Design review of a minibinder against a DUF3800 domain-containing protein from Actinomycetes

Target sequence: MANFELFVDESCRDDYLLCAAVVPASDITAARRAMRDLKPKNRNRLHMKAETRNREQIITKFVQTSPIAEAHIFIGSLRGTRTTQRQVRTECLEALGYYAAESSVTRIVVESCSQDKQDHAAVAGALAAKGALDRVRVSIDVPTAHELLWAADLVAWAYGAGGWARASIAPLVTVHTL

Starting binder sequence: SIEEVEEYLDIAVRRLQRVREAMRRFSGGRDPASRQILRQLRHQARTAKRKIRRYRRELAALERAERRRRR

Predicted starting complex, target first:
Amino acid sequence: MANFELFVDESCRDDYLLCAAVVPASDITAARRAMRDLKPKNRNRLHMKAETRNREQIITKFVQTSPIAEAHIFIGSLRGTRTTQRQVRTECLEALGYYAAESSVTRIVVESCSQDKQDHAAVAGALAAKGALDRVRVSIDVPTAHELLWAADLVAWAYGAGGWARASIAPLVTVHTL
Amino acid sequence: SIEEVEEYLDIAVRRLQRVREAMRRFSGGRDPASRQILRQLRHQARTAKRKIRRYRRELAALERAERRRRR
Repeated sequence: MANFELFVDESCRDDYLLCAAVVPASDITAARRAMRDLKPKNRNRLHMKAETRNREQIITKFVQTSPIAEAHIFIGSLRGTRTTQRQVRTECLEALGYYAAESSVTRIVVESCSQDKQDHAAVAGALAAKGALDRVRVSIDVPTAHELLWAADLVAWAYGAGGWARASIAPLVTVHTL
Repeated sequence: SIEEVEEYLDIAVRRLQRVREAMRRFSGGRDPASRQILRQLRHQARTAKRKIRRYRRELAALERAERRRRR
């Protein structure tokens, strides 16, 4: 069976975007190195929102080196008055878990935030509902510990930005609208 | 495994298809931004084609090994 790992981050502009970067397990070491090569020397992680002057160069090098195989973006609407960002995030993480359960994914790494316990429960619950919890390891980690979370940050940011940025990464993205 | 390489190949083929679709959208644009995106898409197409060739070779080798094990 194939062995893919997912690295998950968000972007919130108009709608809520949850991005899962898909990396073959055999490519992890090379992909991490490629992401480190994209990071400015004066940073301890790559964060696209912080790289105002360098975004075009970073995105161009990212798509040229191609460190991830593909990405999935789960989009949730924030326009409903009864739907909070926390609720939309949970729905996106559940959709991600359902996708992973039906695929060759063996590991999911979600970027740490203020709701780690809720995030872990959402993904683990979706996996359990599909009988996949025993074969998919779910973890929460910080971007300074895992360079491939930066790939998810980059793709989410570029997709949300639209225009040239979205056009650059669009061929690697599959969109799931909730 | 054969199934593993088939999944990698499917992803690479899908990416190449999407790159070609994007190239068609930008091929009529004469503005600097369209030309820049088109150059980048050509590079992405070459990368996807190299991956497709690699995975096809790996698949053929795995299939040959599978046939040698059968009686």

Binding was never measured, and every structure and outcome described here is a computational prediction.

The first design changed arginine 18, in the binder's first helix, to methionine and ranked far worse than the starting sequence, which remained the reference. Arg18 had rested against target Pro171 and hydrogen-bonded to Thr174 and the Val173 backbone. The mutant could not be placed reliably, plausibly because a methionine side chain cannot donate those bonds.

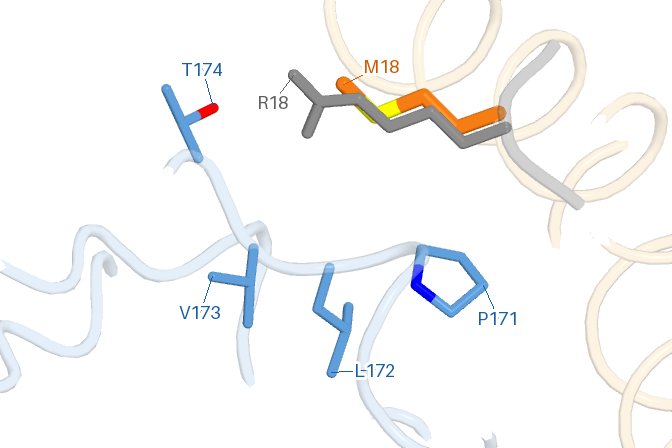
Arginine 18 (gray, old) to methionine (orange, new), beside target Pro171 to Thr174 (blue). The close-ups each come from a single predicted structure, whose polar contacts are dashed; the description keeps to bonds found in a majority of the models.

Mutating glutamine 36 to arginine and glutamine 40 to serine, both in the second helix, was predicted to stabilize the complex. Position 36 exchanged a hydrogen bond to target Glu56 for a salt bridge, while Ser40 only grazed target Val63 and Ser168, which glutamine had engaged. The charge pair seemed the likelier benefit, though neither mutation was tested alone. Both entered the reference.

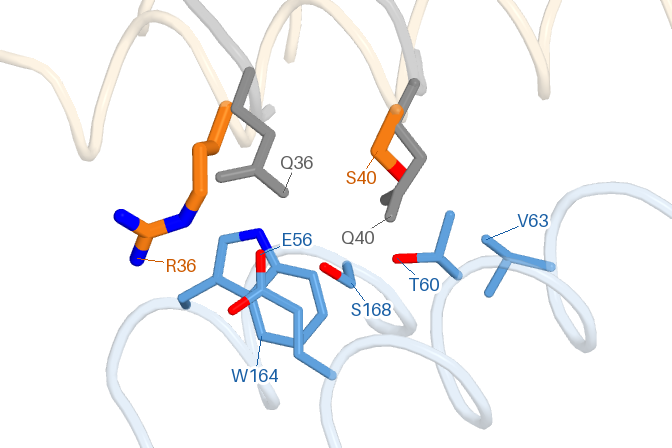
Glutamine 36 to arginine and glutamine 40 to serine, with target Glu56, Val63 and Ser168.

Changing glutamate 3 to alanine left the rank about the same and was not kept. A glancing contact with target Met1 disappeared, as did the packing of binder Glu7 against target Ala2, suggesting that neither mattered much.

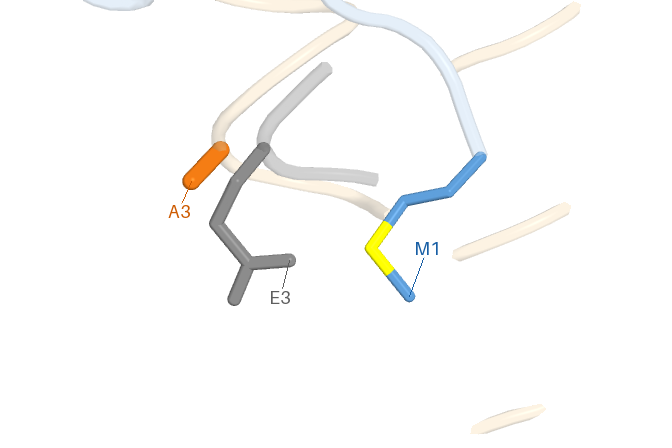
Glutamate 3 to alanine, near target Met1.

With arginine 18 changed to isoleucine, the binder was predicted to bind far more weakly. No dependable pose emerged. Like methionine, isoleucine offered a nonpolar surface but nothing to replace the hydrogen bonds to target Val173 and Thr174.

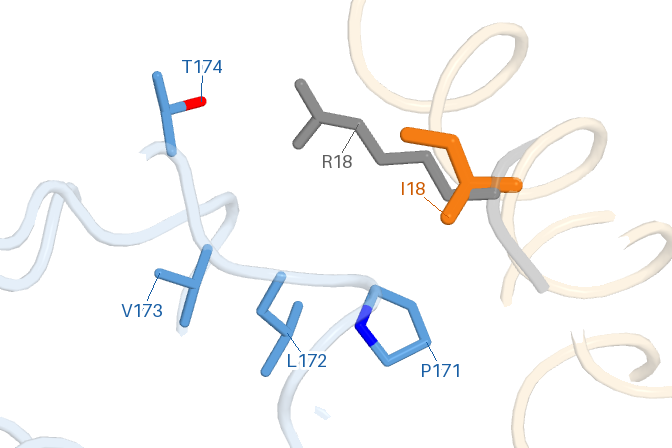
Arginine 18 to isoleucine, beside target Pro171 to Thr174.

A design combining phenylalanine 26 to methionine with arginine 36 to serine was inferior by the score. Met26, in the first helix, lost the ring's contact with target Ala167, and Ser36 gave up the salt bridge to target Glu56 for a hydrogen bond to Trp164. Either loss could have been responsible.

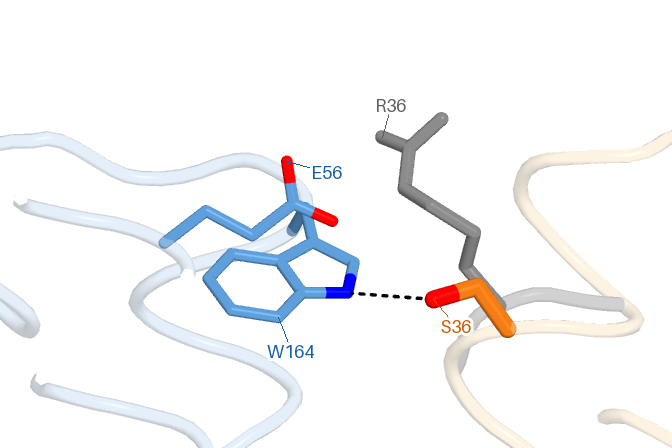
Arginine 36 to serine, with target Glu56 and Trp164.

Together, arginine 18 to lysine and serine 40 to phenylalanine were predicted to destabilize the complex severely. Lys18 kept arginine's contacts, and Phe40 lay against target Thr60, Trp164 and Ser168. Farther along the second helix, however, Thr47 lost its hydrogen bond to the target's Gln64 backbone, and Arg54 its salt bridge to target Asp27. The bulky ring may have disturbed that helix, or lysine may have been a poorer substitute than its contacts implied.

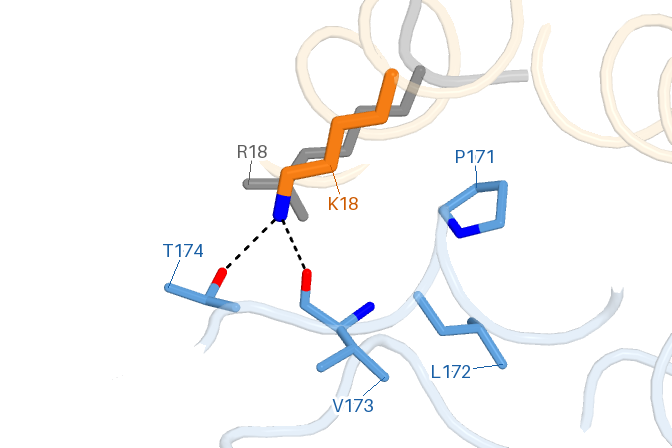
Arginine 18 to lysine, beside target Pro171 to Thr174.

Glutamate 58 to arginine, late in the second helix, made no appreciable difference to the rank, and the reference stood. Neither side chain engaged the target consistently. Elsewhere, binder Ser1 gained a hydrogen bond to the target's Met1 backbone, while binder Arg54 lost its pairing with target Asp27.

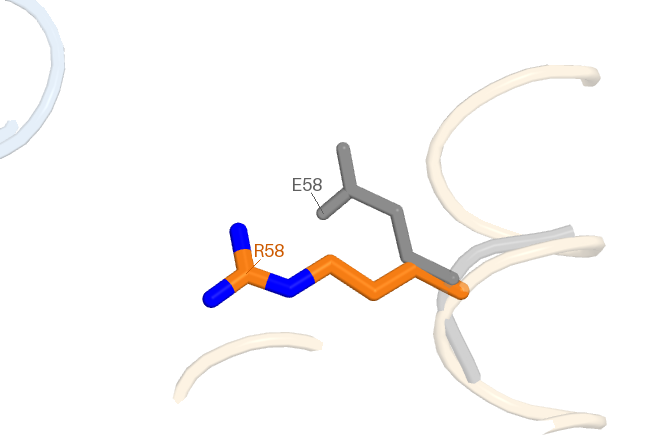
Glutamate 58 to arginine, with no target residue near enough to draw.

Mutating glutamine 44 to arginine gave a design that ranked far worse. Gln44, midway along the second helix, had touched target Val63 and hydrogen-bonded to the Ser168 backbone. A longer, charged side chain may not have fitted there, but the mutant's placement was too uncertain to tell.

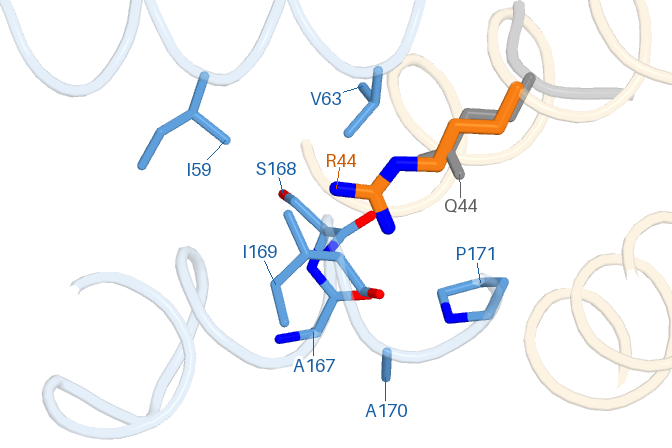
Glutamine 44 to arginine, overlaid on the earlier pose, with target Val63 and Ser168.

After isoleucine 37 was changed to methionine, the binder was predicted to bind more tightly. Isoleucine had contacted target Trp164 and Ala167, whereas methionine reached Ile59, Thr60, Val63, Trp164 and Ser168. Its flexible, unbranched chain probably suited this largely nonpolar patch. Binder Arg15 also gained hydrogen bonds to the target backbone at Ile68 and Ala69, although binder Gln44 and Thr47 lost their contacts. This design became the reference.

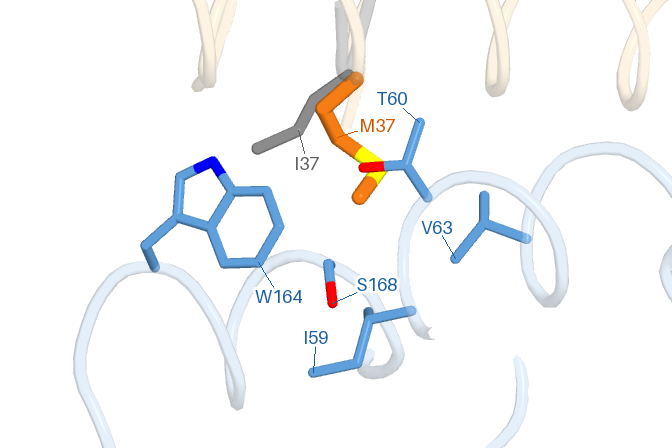
Isoleucine 37 to methionine, with the old binder overlaid on the new pose, near target Ile59, Val63 and Trp164.

Tyrosine 8 to threonine and valine 19 to isoleucine, both in the first helix, produced a design superior by the score, and both were carried forward. Thr8 touched target Pro24 instead of Ala2 and Phe4, while Ile19 stayed against target Pro171. The binder shifted, bringing its Glu4 against target Phe4 and Pro24 and into a hydrogen bond with the Asn3 backbone. These gains apparently outweighed losses that included the salt bridge from binder Arg14 to target Glu70.

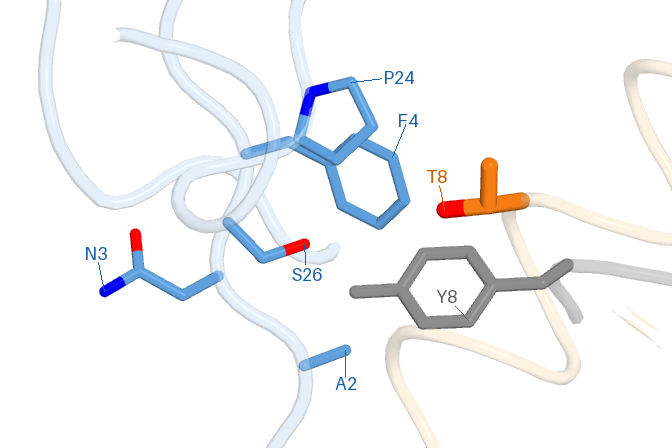
Tyrosine 8 to threonine, with target Ala2, Phe4 and Pro24.

The pairing of isoleucine 11 to valine with lysine 51 to histidine was predicted to bind worse. The shorter Val11 still met target Ala69 and Glu70 but no longer reached Phe4. His51 leaned on target Ser66 without lysine's hydrogen bond to its backbone. The cost could not be divided between the two mutations.

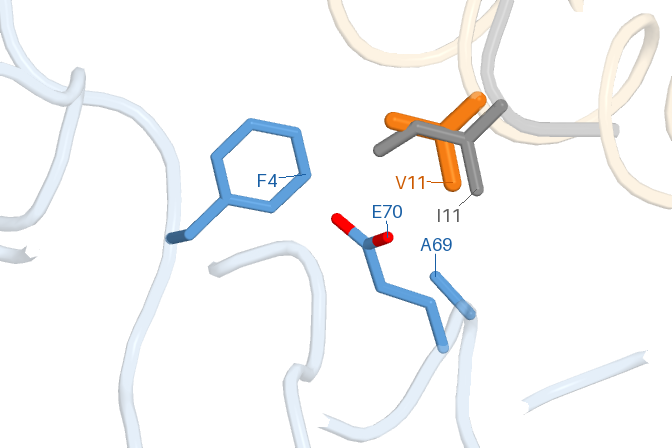
Isoleucine 11 to valine, with target Phe4, Ala69 and Glu70.

Returning isoleucine 19 to valine ranked worse. Both side chains contacted target Pro171, but the pose moved: binder Arg14 regained target Glu70, while binder Glu4 lost its backbone bond to target Asn3 and its contact with Phe4. This isolated a benefit of Ile19 when Thr8 was present, perhaps because its extra carbon influenced how the whole helix sat.

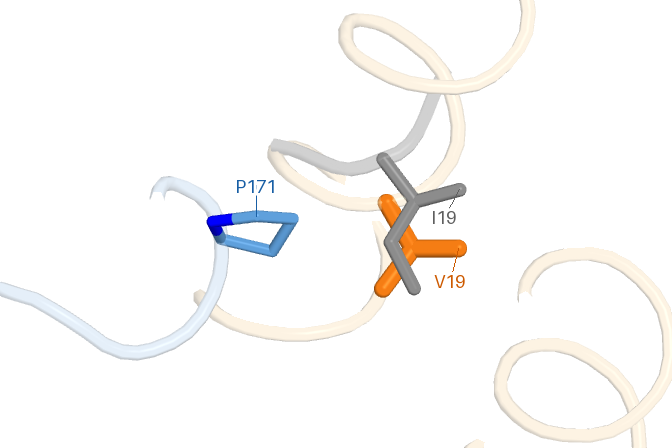
Isoleucine 19 to valine, beside target Pro171.

Changing isoleucine 11 to serine and glutamine 44 to asparagine was predicted to destabilize the complex greatly. Small, polar Ser11 lost the contacts with target Phe4, Ala69 and Glu70. In a shifted pose, Asn44 hydrogen-bonded to target Ser66 and the Val63 backbone, replacing the Ser168 backbone bond that Gln44 had recovered in the reference. Lost nonpolar packing was a plausible cause, but the shorter amide may have contributed.

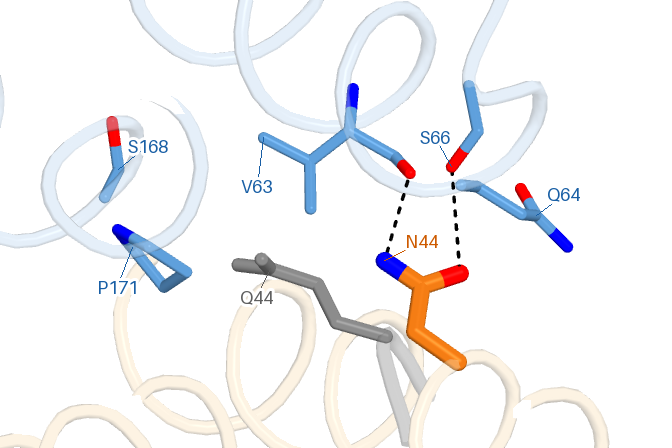
Glutamine 44 to asparagine, with target Val63, Ser66 and Ser168.

A design carrying threonine 8 to phenylalanine and arginine 54 to tyrosine was far inferior by the score. Phe8 covered target Ala2, Phe4 and Pro24, while binder Glu4 lost its hold on target Phe4, Pro24 and the Ser26 backbone, as though the ring had displaced it. Tyr54 also lost arginine's marginal contact with target Asp27, so the ring at position 8 could not take sole blame.

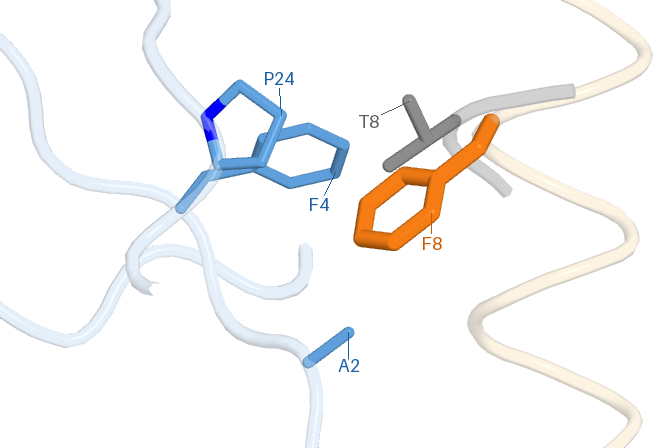
Threonine 8 to phenylalanine, with target Ala2, Phe4 and Pro24.

Arginine 18 to tyrosine, together with arginine 54 to methionine, was predicted to bind far worse and yielded no trustworthy pose. Arg54 had only brushed target Asp27, so removing Arg18's bonds to target Val173 and Thr174 was the likelier cause, consistent with the single mutations there.

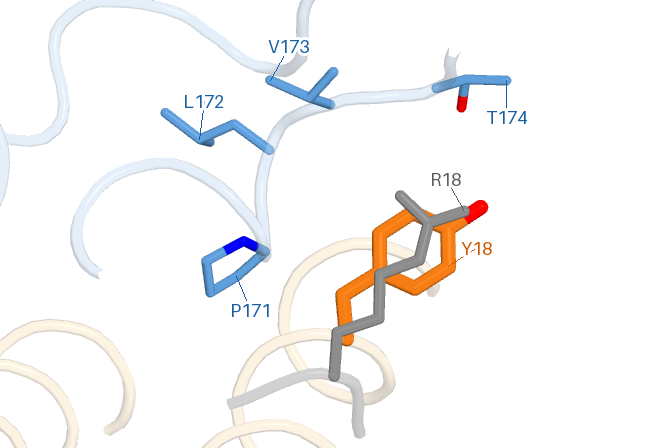
Arginine 18 to tyrosine, beside target Pro171 to Thr174.

Glutamate 58 to arginine, tried on the newer reference, ranked about level with it and was not adopted. Glutamate had made no lasting contact, whereas Arg58 now formed a salt bridge with target Asp27. The contacts did not explain why this brought no gain.

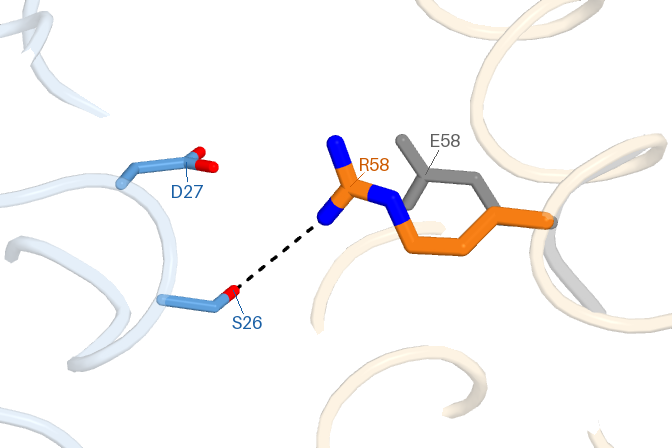
Glutamate 58 to arginine, near target Ser26 and Asp27.

With serine 40 changed to isoleucine and lysine 51 to glycine, the design was predicted to bind more weakly. Serine had only skimmed target Val63, and Ile40 now contacted target Trp164, but binder Met37 lost touch with target Ser168. Gly51 removed the hydrogen bond to the target's Ser66 backbone and may also have loosened the helix. The two mutations' effects were not separated.

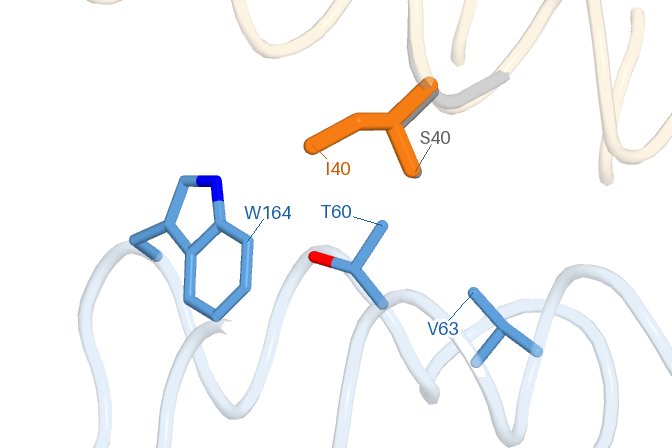
Serine 40 to isoleucine, with target Thr60, Val63 and Trp164.

The best design overall carried tyrosine 8 to threonine, valine 19 to isoleucine, glutamine 36 to arginine, isoleucine 37 to methionine and glutamine 40 to serine. It ranked far better than the start, and its interface was predicted with confidence.

Final binder sequence: SIEEVEETLDIAVRRLQRIREAMRRFSGGRDPASRRMLRSLRHQARTAKRKIRRYRRELAALERAERRRRR

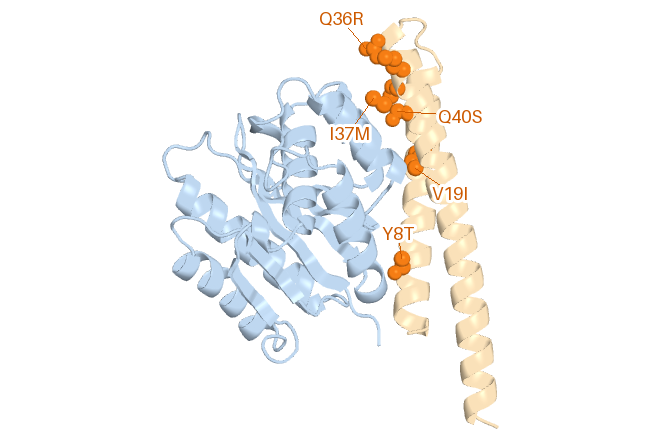
The final complex, with the target pale blue, the binder pale orange and the side chains that differ from the start as orange spheres.

On the binder's first helix, the predictions favored arginine at position 18, lying against target Pro171 and bonding to Val173 and Thr174. Every design that replaced it ranked far worse. Isoleucine was preferred to valine at position 19, also against target Pro171. Paired mutations suggested keeping isoleucine at 11 to reach target Phe4, and a small residue such as threonine at 8, where an aromatic ring appeared to crowd out binder Glu4.

On the second helix, the predictions favored flexible methionine at 37 beside target Trp164, and glutamine rather than arginine at 44 beside target Val63 and Ser168. Less directly, they supported arginine at 36 opposite target Glu56, a small side chain at 40, and lysine at 51 to bond to the target's Ser66 backbone. The mutations tried at binder positions 3 and 58 mattered little. The changes to avoid were replacing Arg18 or Gln44 and, more tentatively, shrinking Ile11 or adding bulk at positions 8 and 40.